# Swapping side chains on a bacterioferritin minibinder

The target is bacterioferritin: MQGEAKVLQELNRILTRKLTAINQYFLHARMYKNWGFDVLNSTIYKASIEEMKHADVIIERLLFLGGIPNLQDLGKLYIGEDPREMLELDHKVQNADVEAIREAIQHCEQHRDYVTRDQLSTLLDQQEEHLDWLETQLDLINQLGISTYLQTKLHKES

The starting binder is: MTEAERFLRVLQAIANKQGNEEAARLLVEIVKDDRDPDTFEYARFLARMLGKSDEFEKELGPFFRR

In silico complex, binder last:
């Protein structure tokens, strides 16, 4: 099936963002693991896996529509030096990705690609959940201070 | 070379669009040295980004079979 050129373009733009997020979140998760923040490691690694599942959905849709997935188009990685900065950078990436999906949904509707729109809507819901989690963590840091916040992230449970 | 250094070299190959064969071999080495399922899933995804999924899965067939 041949998809609309703008829809294919938007899908590849989102794919690049997903590939970037996958790698940024994985590297942050391994930094948390190295420092002993097991709760943050577990949560952020799981977020990287969810982004991989999102990328798979986009790749499959691109191929169905006769497009070519740009698997080596990797964006800039924003790697923080401490947990507060890492959460802030992840929040910035996730916020931009949510806006990109909203724009792609608008183009899908303009071109009557309702199947792609519905698939992106499912991804959007999952991305908003992670964005909310990130905002909650940053709010907790502001309320508790970084040292107290990080004490709650050392061990999942003995 | 540590696991983190090996992953960074793979990411460099992806970003530079060069050395995909060597990067794919490095991913196989990482998975053989680190049996963590999370490491496996990430390495598998990077192999897709390199265009080397078939080679990666062939070298690690037993790992895919449970």
């Amino acid at each position: 099936m041949q998809g609309e050129a703008k829809v294919l373009q938007e899908l590849n733009r989102i794919l690049t963002r997903k590939l970037t997020a996958i790698n940024q979140y994985f590297l942050h998760a391994r930094m948390y693991k190295n420092w002993g923040f097991d709760v943050l490691n577990s949560t952020i690694y799981k977020a990287s896996i969810e982004e991989m599942k999102h990328a798979d959905v986009i790749i499959e849709r691109l191929l169905f529509l006769g497009g070519i997935p740009n698997l080596q188009d990797l964006g800039k990685l924003y790697i923080g030096e401490d947990p507060r900065e890492m959460l802030e950078l992840d929040h910035k990436v996730q916020n931009a990705d949510v806006e990109a999906i909203r724009e792609a949904i608008q183009h899908c509707e303009q071109h009557r690609d309702y199947v792609t729109r519905d698939q992106l809507s499912t991804l959007l819901d999952q991305q908003e959940e992670h964005l909310d989690w990130l905002e909650t963590q940053l709010d907790l840091i502001n309320q508790l201070g970084i040292s107290t916040y990080l004490q709650t992230k050392l061990h999942k449970e003995s | 070379m540590t696991e983190a250094e090996r992953f960074l070299r793979v990411l460099q190959a992806i970003a530079n669009k060069q050395g995909n064969e060597e990067a794919a071999r490095l991913l196989v080495e990482i998975v053989k040295d680190d049996r963590d399922p999370d490491t496996f899933e990430y390495a598998r995804f990077l192999a897709r980004m390199l265009g080397k999924s078939d080679e990666f899965e062939k070298e690690l067939g037993p790992f895919f079979r449970r």

All structures and changes in binding described here are predictions, not measurements.

## Step 1: What do Leu11Ile, Ile14Glu, Asp36Gly and Asp38Leu do together?

In the binder's helix 1, Leu11 rests against the target's Asn23 and Leu27, and Ile14 against Leu74. Loop residue Asp36 forms a salt bridge with target Lys33, while Asp38 in helix 3 hydrogen-bonds to target Tyr45.

Prediction: The combination is computed to be unfavorable, so the starting binder remains the working design. The variant cannot be placed reliably on the target. Removing both aspartates may cost polar anchors, but no swap can be singled out.

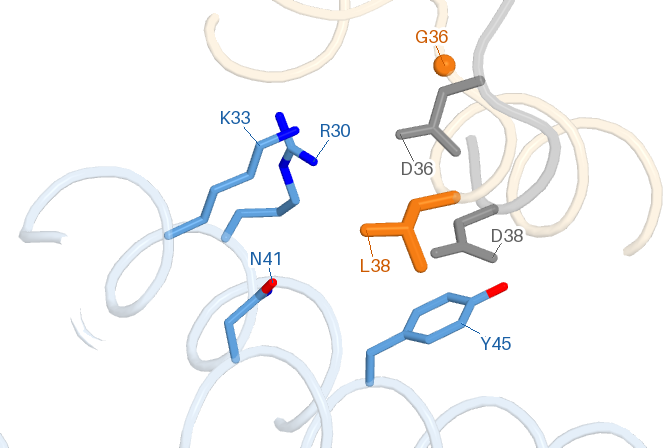
Asp38Leu and Asp36Gly near target Arg30, Lys33, Asn41 and Tyr45, with old side chains gray, new ones orange and target residues blue. Here and below, any dashes link polar atoms that lie close in one sampled model; the discussion ignores those that don't recur across predictions.

## Step 2: What comes of Phe7Tyr?

The binder's Phe7, in helix 1, lies against the target's Phe26.

Prediction: The swap is computed to be favorable and enters the working design. Tyr7 keeps the Phe26 contact. Elsewhere, binder Leu11 reaches target Leu74, and binder Asp34 and Asp36 pair with target Arg30. The hydroxyl has no evident partner, so the gain may come from a small shift in how the binder sits.

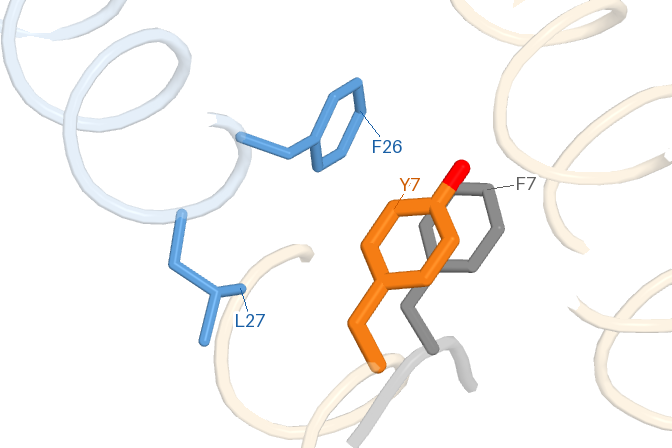
Phe7Tyr beside target Phe26 and Leu27.

## Step 3: How do Leu8Phe and Ile14Arg fare?

Both positions are in helix 1, where Leu8 contacts the target's Leu27 and Ile14 now contacts its Gln72.

Prediction: This pair is computed to be unfavorable and is dropped. No dependable bound arrangement emerges. Either larger side chain could crowd this face of the helix, though that is only a guess.

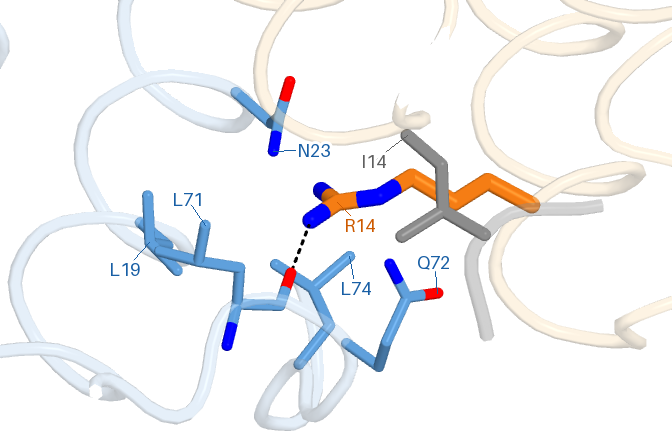
Ile14Arg near target Leu71, Gln72 and Leu74.

## Step 4: What about Glu41Asp with Tyr42Trp?

In helix 3, Glu41 only grazes the target's Tyr45, Ile49 and Met52. Its neighbor Tyr42 nestles among target Ile22, Asn23, Phe26 and Met52, and hydrogen-bonds to Asn23.

Prediction: The result is computed to be unfavorable, and neither swap stays. Trp42 retains only Phe26, and Asp41 just brushes Met52, although binder Leu11 gains target Leu77. The bulkier ring probably fits poorly, but Asp41 may also contribute.

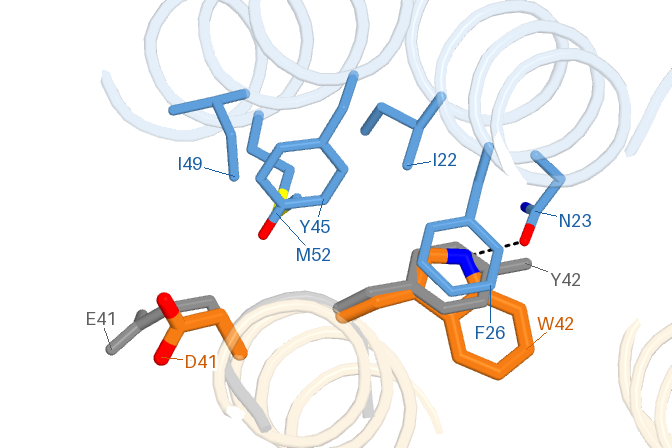
Tyr42Trp and Glu41Asp near target Ile22, Asn23, Phe26 and Met52.

## Step 5: Where do Ile14Leu and Asp38Thr lead?

Ile14 in helix 1 touches the target's Gln72. Asp38 in helix 3 lies against target Tyr45, with a backbone hydrogen bond to it.

Prediction: Together they are computed to be strongly unfavorable, and the working design stands. The binder's placement becomes uncertain, leaving no contacts to explain why such modest changes cost so much.

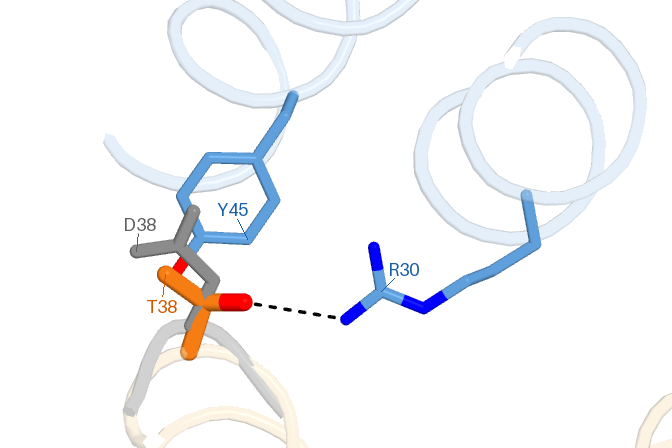
Asp38Thr near target Arg30 and Tyr45.

## Step 6: What happens with Ala4Val and Asp38Gln?

Ala4, early in helix 1, hardly reaches the target's Leu27. Asp38 still sits against target Tyr45.

Prediction: These swaps are computed to be strongly favorable, and both carry forward. Val4 meets target Met31, while Gln38 stays against Tyr45 and hydrogen-bonds to target Arg30 and Asn41. Binder Leu11 loses target Leu74, and binder Phe45 loses target Ala55. Valine's extra bulk and glutamine's longer polar reach could each account for the gain.

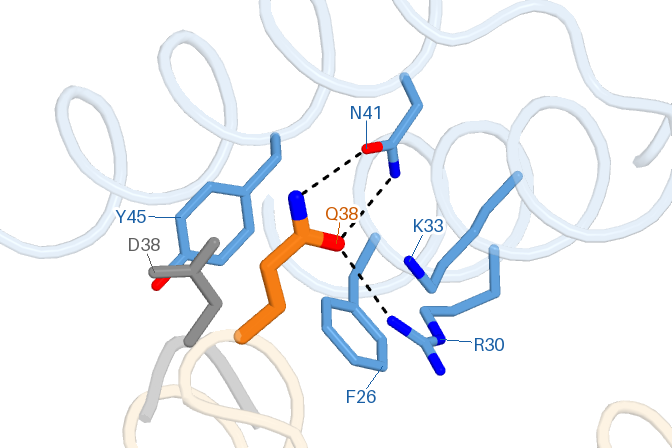
Asp38Gln among target Arg30, Asn41 and Tyr45.

## Step 7: What does Tyr42Val do?

Tyr42 in helix 3 spans the target's Ile22, Phe26 and Met52, and hydrogen-bonds to Asn23.

Prediction: Valine is computed to be strongly unfavorable, so tyrosine stays. Val42 keeps Phe26 and Met52 but misses Ile22 and Asn23. Binder Tyr7 picks up a hydrogen bond to Asn23, while Gln38 loses its bond to target Arg30. Valine seems too short to supply both the packing and the polar contact.

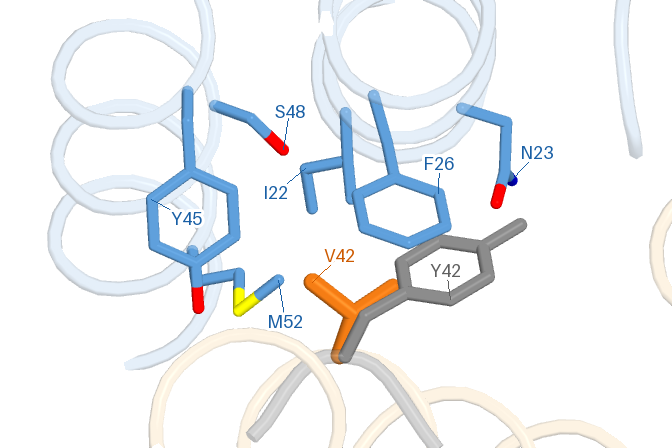
Tyr42Val near target Ile22, Asn23, Phe26 and Met52.

## Step 8: How do Glu3Pro, Leu8Arg, Glu41Tyr and Phe45Ile combine?

In helix 1, Glu3 pairs with the target's Arg30 and Leu8 skims Leu27. In helix 3, Glu41 skims target Tyr45 and Ile49, while Phe45 covers Leu19, Ile22 and Met52.

Prediction: The set is computed to be strongly unfavorable and is discarded. Pro3 and Arg8 make no lasting contact. Tyr41 leans on Ile49, but Ile45 holds only Met52. The lost salt bridge and reduced hydrophobic cover are both plausible causes.

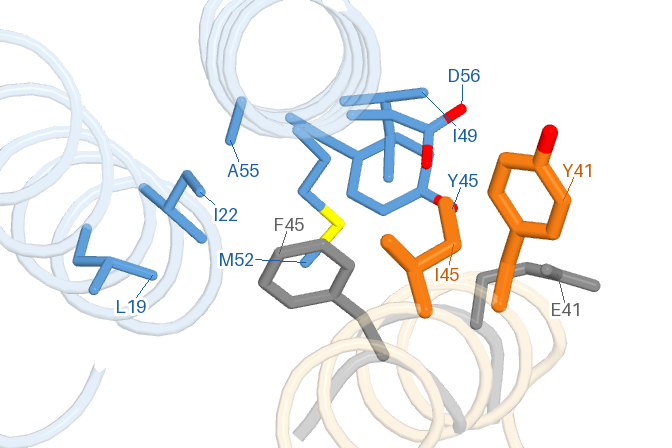
Phe45Ile and Glu41Tyr near target Leu19, Ile22, Ile49 and Met52.

## Step 9: What is the effect of Tyr42Glu?

This returns to the helix 3 tyrosine set among the target's Ile22, Asn23, Phe26 and Met52.

Prediction: Glutamate is computed to be strongly unfavorable and is not kept. Glu42 touches Phe26 and Met52 and hydrogen-bonds to target Ser48, but gives up Ile22 and Asn23. Binder Gln38 again loses its bond to target Arg30. One new hydrogen bond probably cannot repay placing a charge in such oily surroundings.

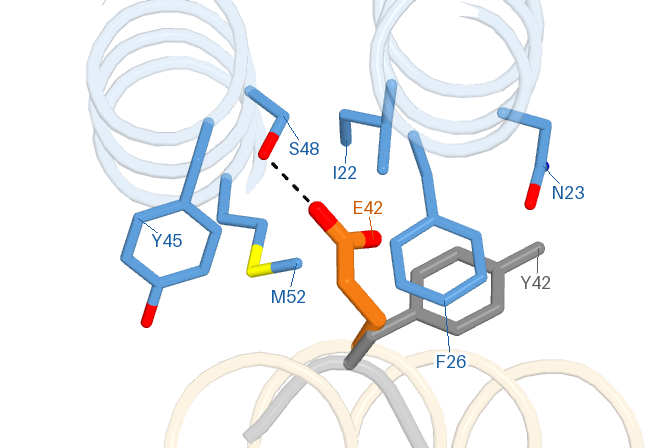
Tyr42Glu near target Asn23, Phe26, Ser48 and Met52.

## Step 10: What follows from Ala15Lys and Thr39Asn?

Ala15 in helix 1 makes glancing contact with the target's Gln72, as Thr39 in helix 3 does with Phe26 and Arg30.

Prediction: The pair is computed to be favorable and joins the working design. Lys15 brushes target Leu74, Gly75 and Lys76, and Asn39 keeps the same faint contacts. Binder Leu11 regains Leu74, while Glu3 packs less against Arg30. These small shifts do not clearly explain the improvement.

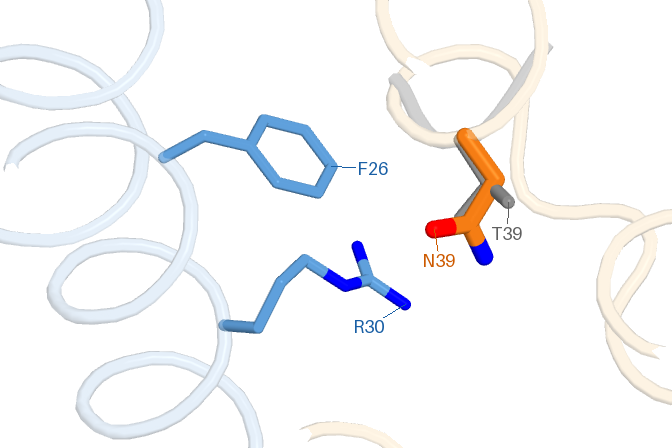
Thr39Asn beside target Phe26 and Arg30.

## Step 11: What if Tyr42Val comes with Leu46Gln?

In helix 3, Tyr42 packs around and hydrogen-bonds to the target's Asn23, which Leu46 only just reaches.

Prediction: The change is computed to be roughly neutral, and the working design is unchanged. Val42 again keeps only Phe26 and Met52, but binder Gln46 and Tyr7 both hydrogen-bond to Asn23. Since valine alone was costly, Gln46 may be compensating, though the design has also changed since step 7.

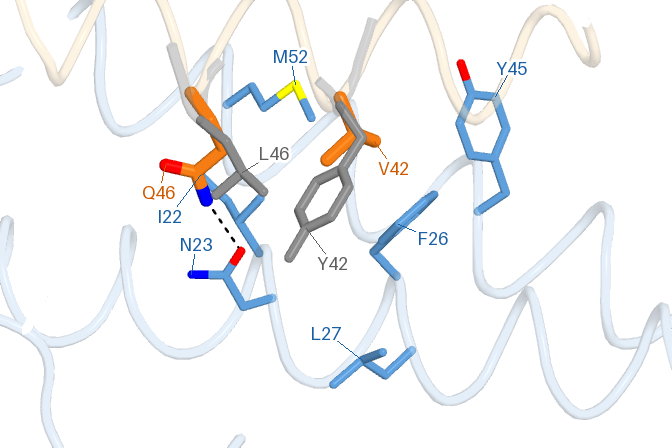
Tyr42Val and Leu46Gln around target Asn23, Phe26 and Met52.

## Step 12: What do Tyr7Asn, Ile14Glu, Asp34Ile and Phe45Asp add up to?

In helix 1, Tyr7 contacts the target's Phe26 and Leu27, and Ile14 its Gln72. Loop residue Asp34 pairs with target Arg30, and Phe45 in helix 3 covers Leu19, Ile22 and Met52.

Prediction: This group is computed to be strongly unfavorable and is set aside. The binder finds no trustworthy position. Removing two aromatic rings and a salt-bridging carboxylate probably strips away too much at once.

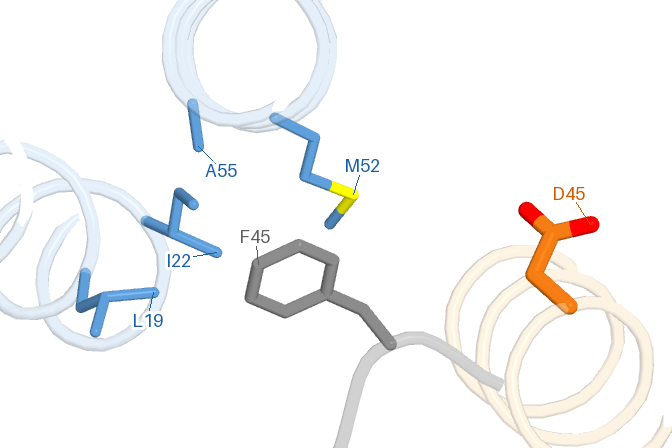
Phe45Asp, overlaid on the earlier design's pose, near target Leu19, Ile22 and Met52.

## Step 13: How do Ala13Met, Lys17Arg, Leu46Gln and Met49Leu play out?

Ala13 in helix 1 has no stable target contact, and loop residue Lys17 lies against the target's Gln72. In helix 3, Leu46 grazes target Asn23 and Met49 rests on Leu19.

Prediction: The four are computed to be favorable together, and all are adopted. Arg17 keeps Gln72 and adds a salt bridge to target Asp73, while Gln46 hydrogen-bonds to Asn23. Met13 stays clear of the target, and Leu49 touches it only lightly. New hydrogen bonds also link binder Asn20 and Ile14 (a backbone bond) to Gln72, and binder Asn39 to target Arg30. This richer polar network is the likely benefit, though no swap earns individual credit.

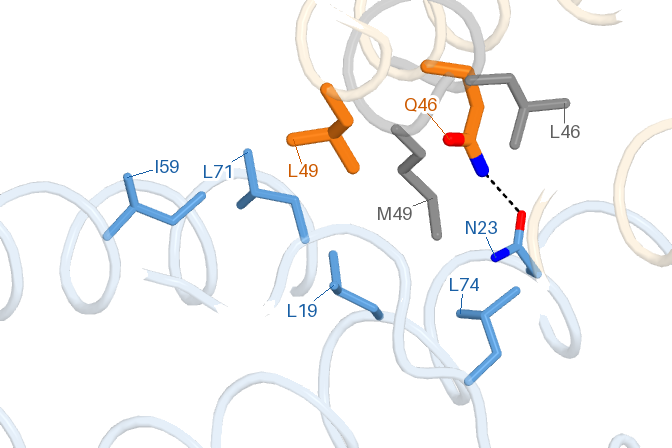
Met49Leu and Leu46Gln near target Leu19, Asn23, Ile59 and Leu71.

## Step 14: What results from Gln38Trp and Phe45Gln?

In helix 3, Gln38 hydrogen-bonds to the target's Arg30 and Asn41 beside Tyr45. Phe45 covers target Leu19, Ile22 and Met52.

Prediction: The pairing is computed to be strongly unfavorable and goes no further. Trp38 lies against target Ser42 and Tyr45, with a backbone bond to the latter, but loses both of glutamine's bonds. Gln45 keeps only Met52, and binder Arg17 parts from target Asp73. Each swap seems to put the opposite chemistry to what its site prefers.

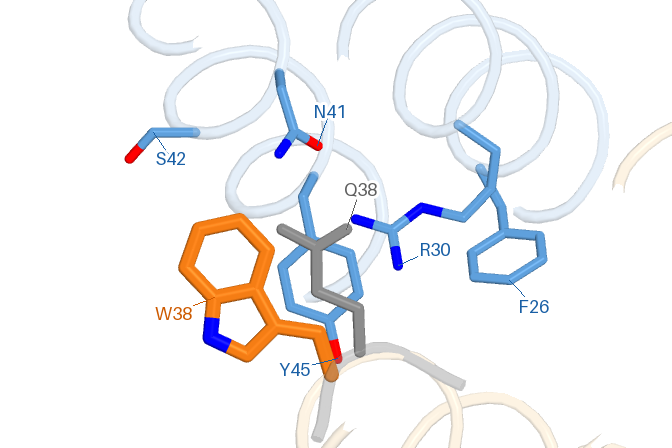
Gln38Trp near target Arg30, Asn41, Ser42 and Tyr45.

## Step 15: What about Glu3Thr, Arg17Lys, Val28Ile and Gln38Glu?

Glu3 in helix 1 pairs with the target's Arg30, and loop residue Arg17 with Asp73. Val28 in helix 2 has no regular target partner. Gln38 in helix 3 bonds to target Arg30 and Asn41.

Prediction: On balance, these are computed to be unfavorable, and none is retained. Glu38 keeps Asn41 and forms salt bridges with target Arg30 and Lys33. However, Thr3, Lys17 and Ile28 hold no contacts, and binder Asp34 loses Arg30. Those losses may outweigh whatever Glu38 offers.

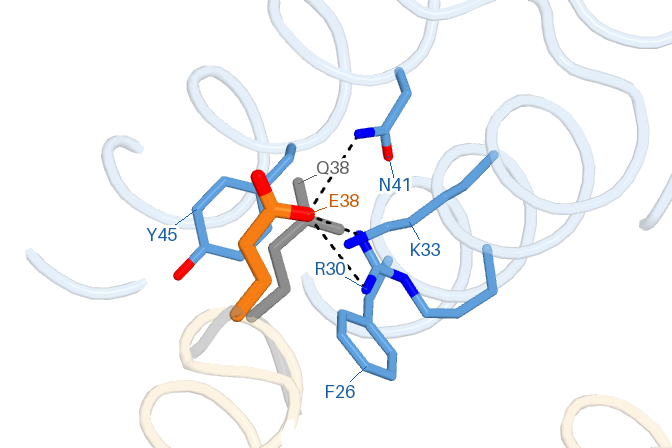
Gln38Glu among target Arg30, Lys33, Asn41 and Tyr45.

## Step 16: How does Phe45Lys fare alone?

The ring of Phe45 in helix 3 sits over the target's Leu19, Ile22 and Met52.

Prediction: Lysine is computed to be unfavorable, so phenylalanine remains. Like isoleucine and glutamine before it, Lys45 holds only Met52. Binder Tyr42 also packs less against target Asn23. A broad ring appears necessary to span this hydrophobic patch.

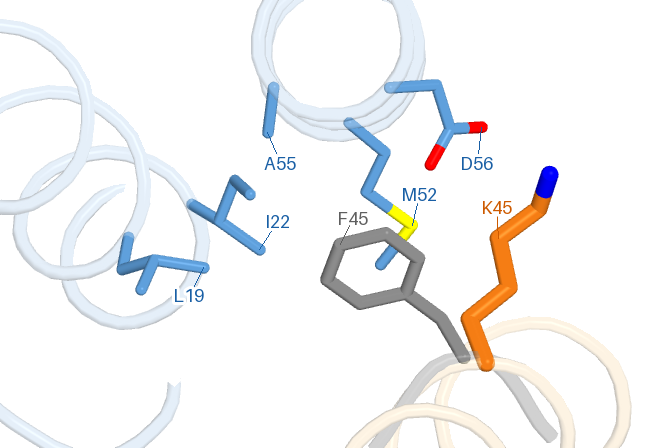
Phe45Lys near target Leu19, Ile22, Met52 and Asp56.

## Step 17: What comes of Glu41His?

Glu41 in helix 3 only skims the target's Tyr45.

Prediction: Histidine is computed to be about neutral and is not adopted. His41 makes the same marginal contact, suggesting that this position contributes little.

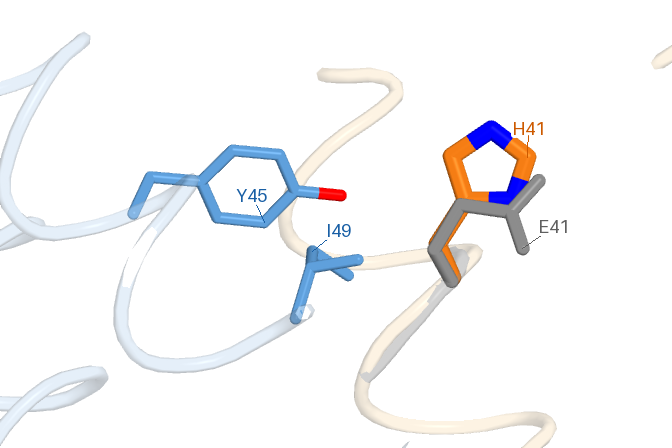
Glu41His near target Tyr45 and Ile49.

## Step 18: What does Asn16Glu do?

Asn16, in helix 1, has no persistent contact with the target.

Prediction: The swap is computed to make little difference, and Asn16 stays. Glu16 also finds no partner, probably because it lies too far from the target.

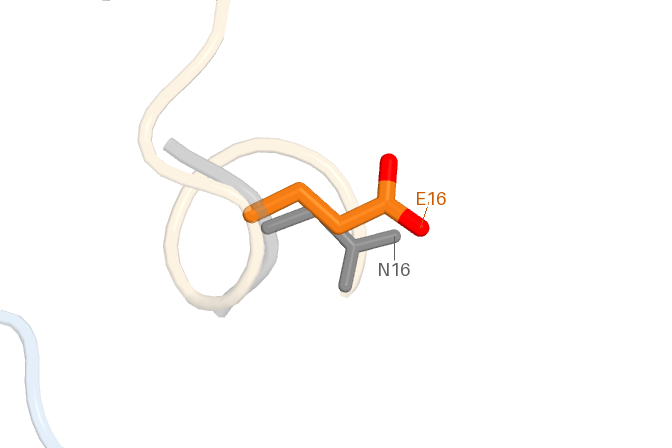
Asn16Glu, with no target residue close enough to show.

## What this target wants

The best design overall comes from step 13. It is predicted to bind much better than the start, with a confidently modelled interface.

Its sequence is: MTEVERYLRVLQMIKNRQGNEEAARLLVEIVKDDRDPQNFEYARFQARLLGKSDEFEKELGPFFRR

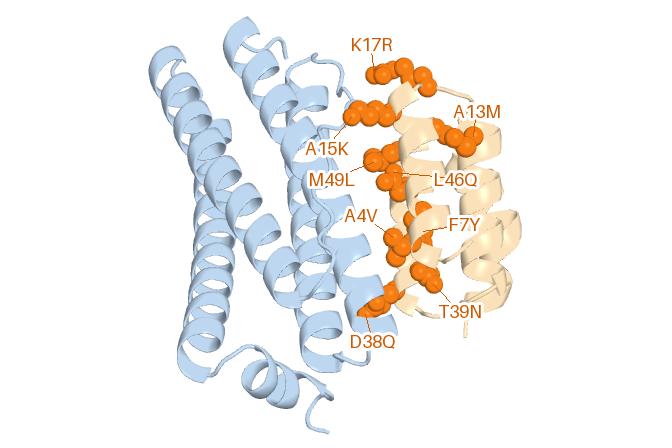
The final complex, with the target pale blue, the binder pale orange and side chains that differ from the start as orange spheres.

The predictions favor an aromatic core on the binder: Tyr42 among the target's Ile22, Phe26 and Met52, Phe45 over Leu19, Ile22 and Met52, and Tyr7 against Phe26 and Leu27. Binder Leu8 and Leu11 extend this packing, while Tyr42 and Gln46 supply hydrogen bonds to target Asn23.

Around that core, they favor matched polar side chains. Binder Glu3, Asp34 and Asp36 offer negative charge to target Arg30, with Asp36 also reaching Lys33. Binder Gln38 links Arg30 and Asn41, and Asn39 also bonds to Arg30. Binder Arg17 and Arg48 meet target Asp73 and Asp56, while Ile14 and Asn20 hold target Gln72.

The clearest things to avoid are charge at binder positions 42 and 45, and shrinking Tyr42 without another side chain to engage target Asn23. Replacing Ile14 also looks risky, though it was only tried alongside other swaps. The single swaps at binder positions 16 and 41 suggest more freedom there.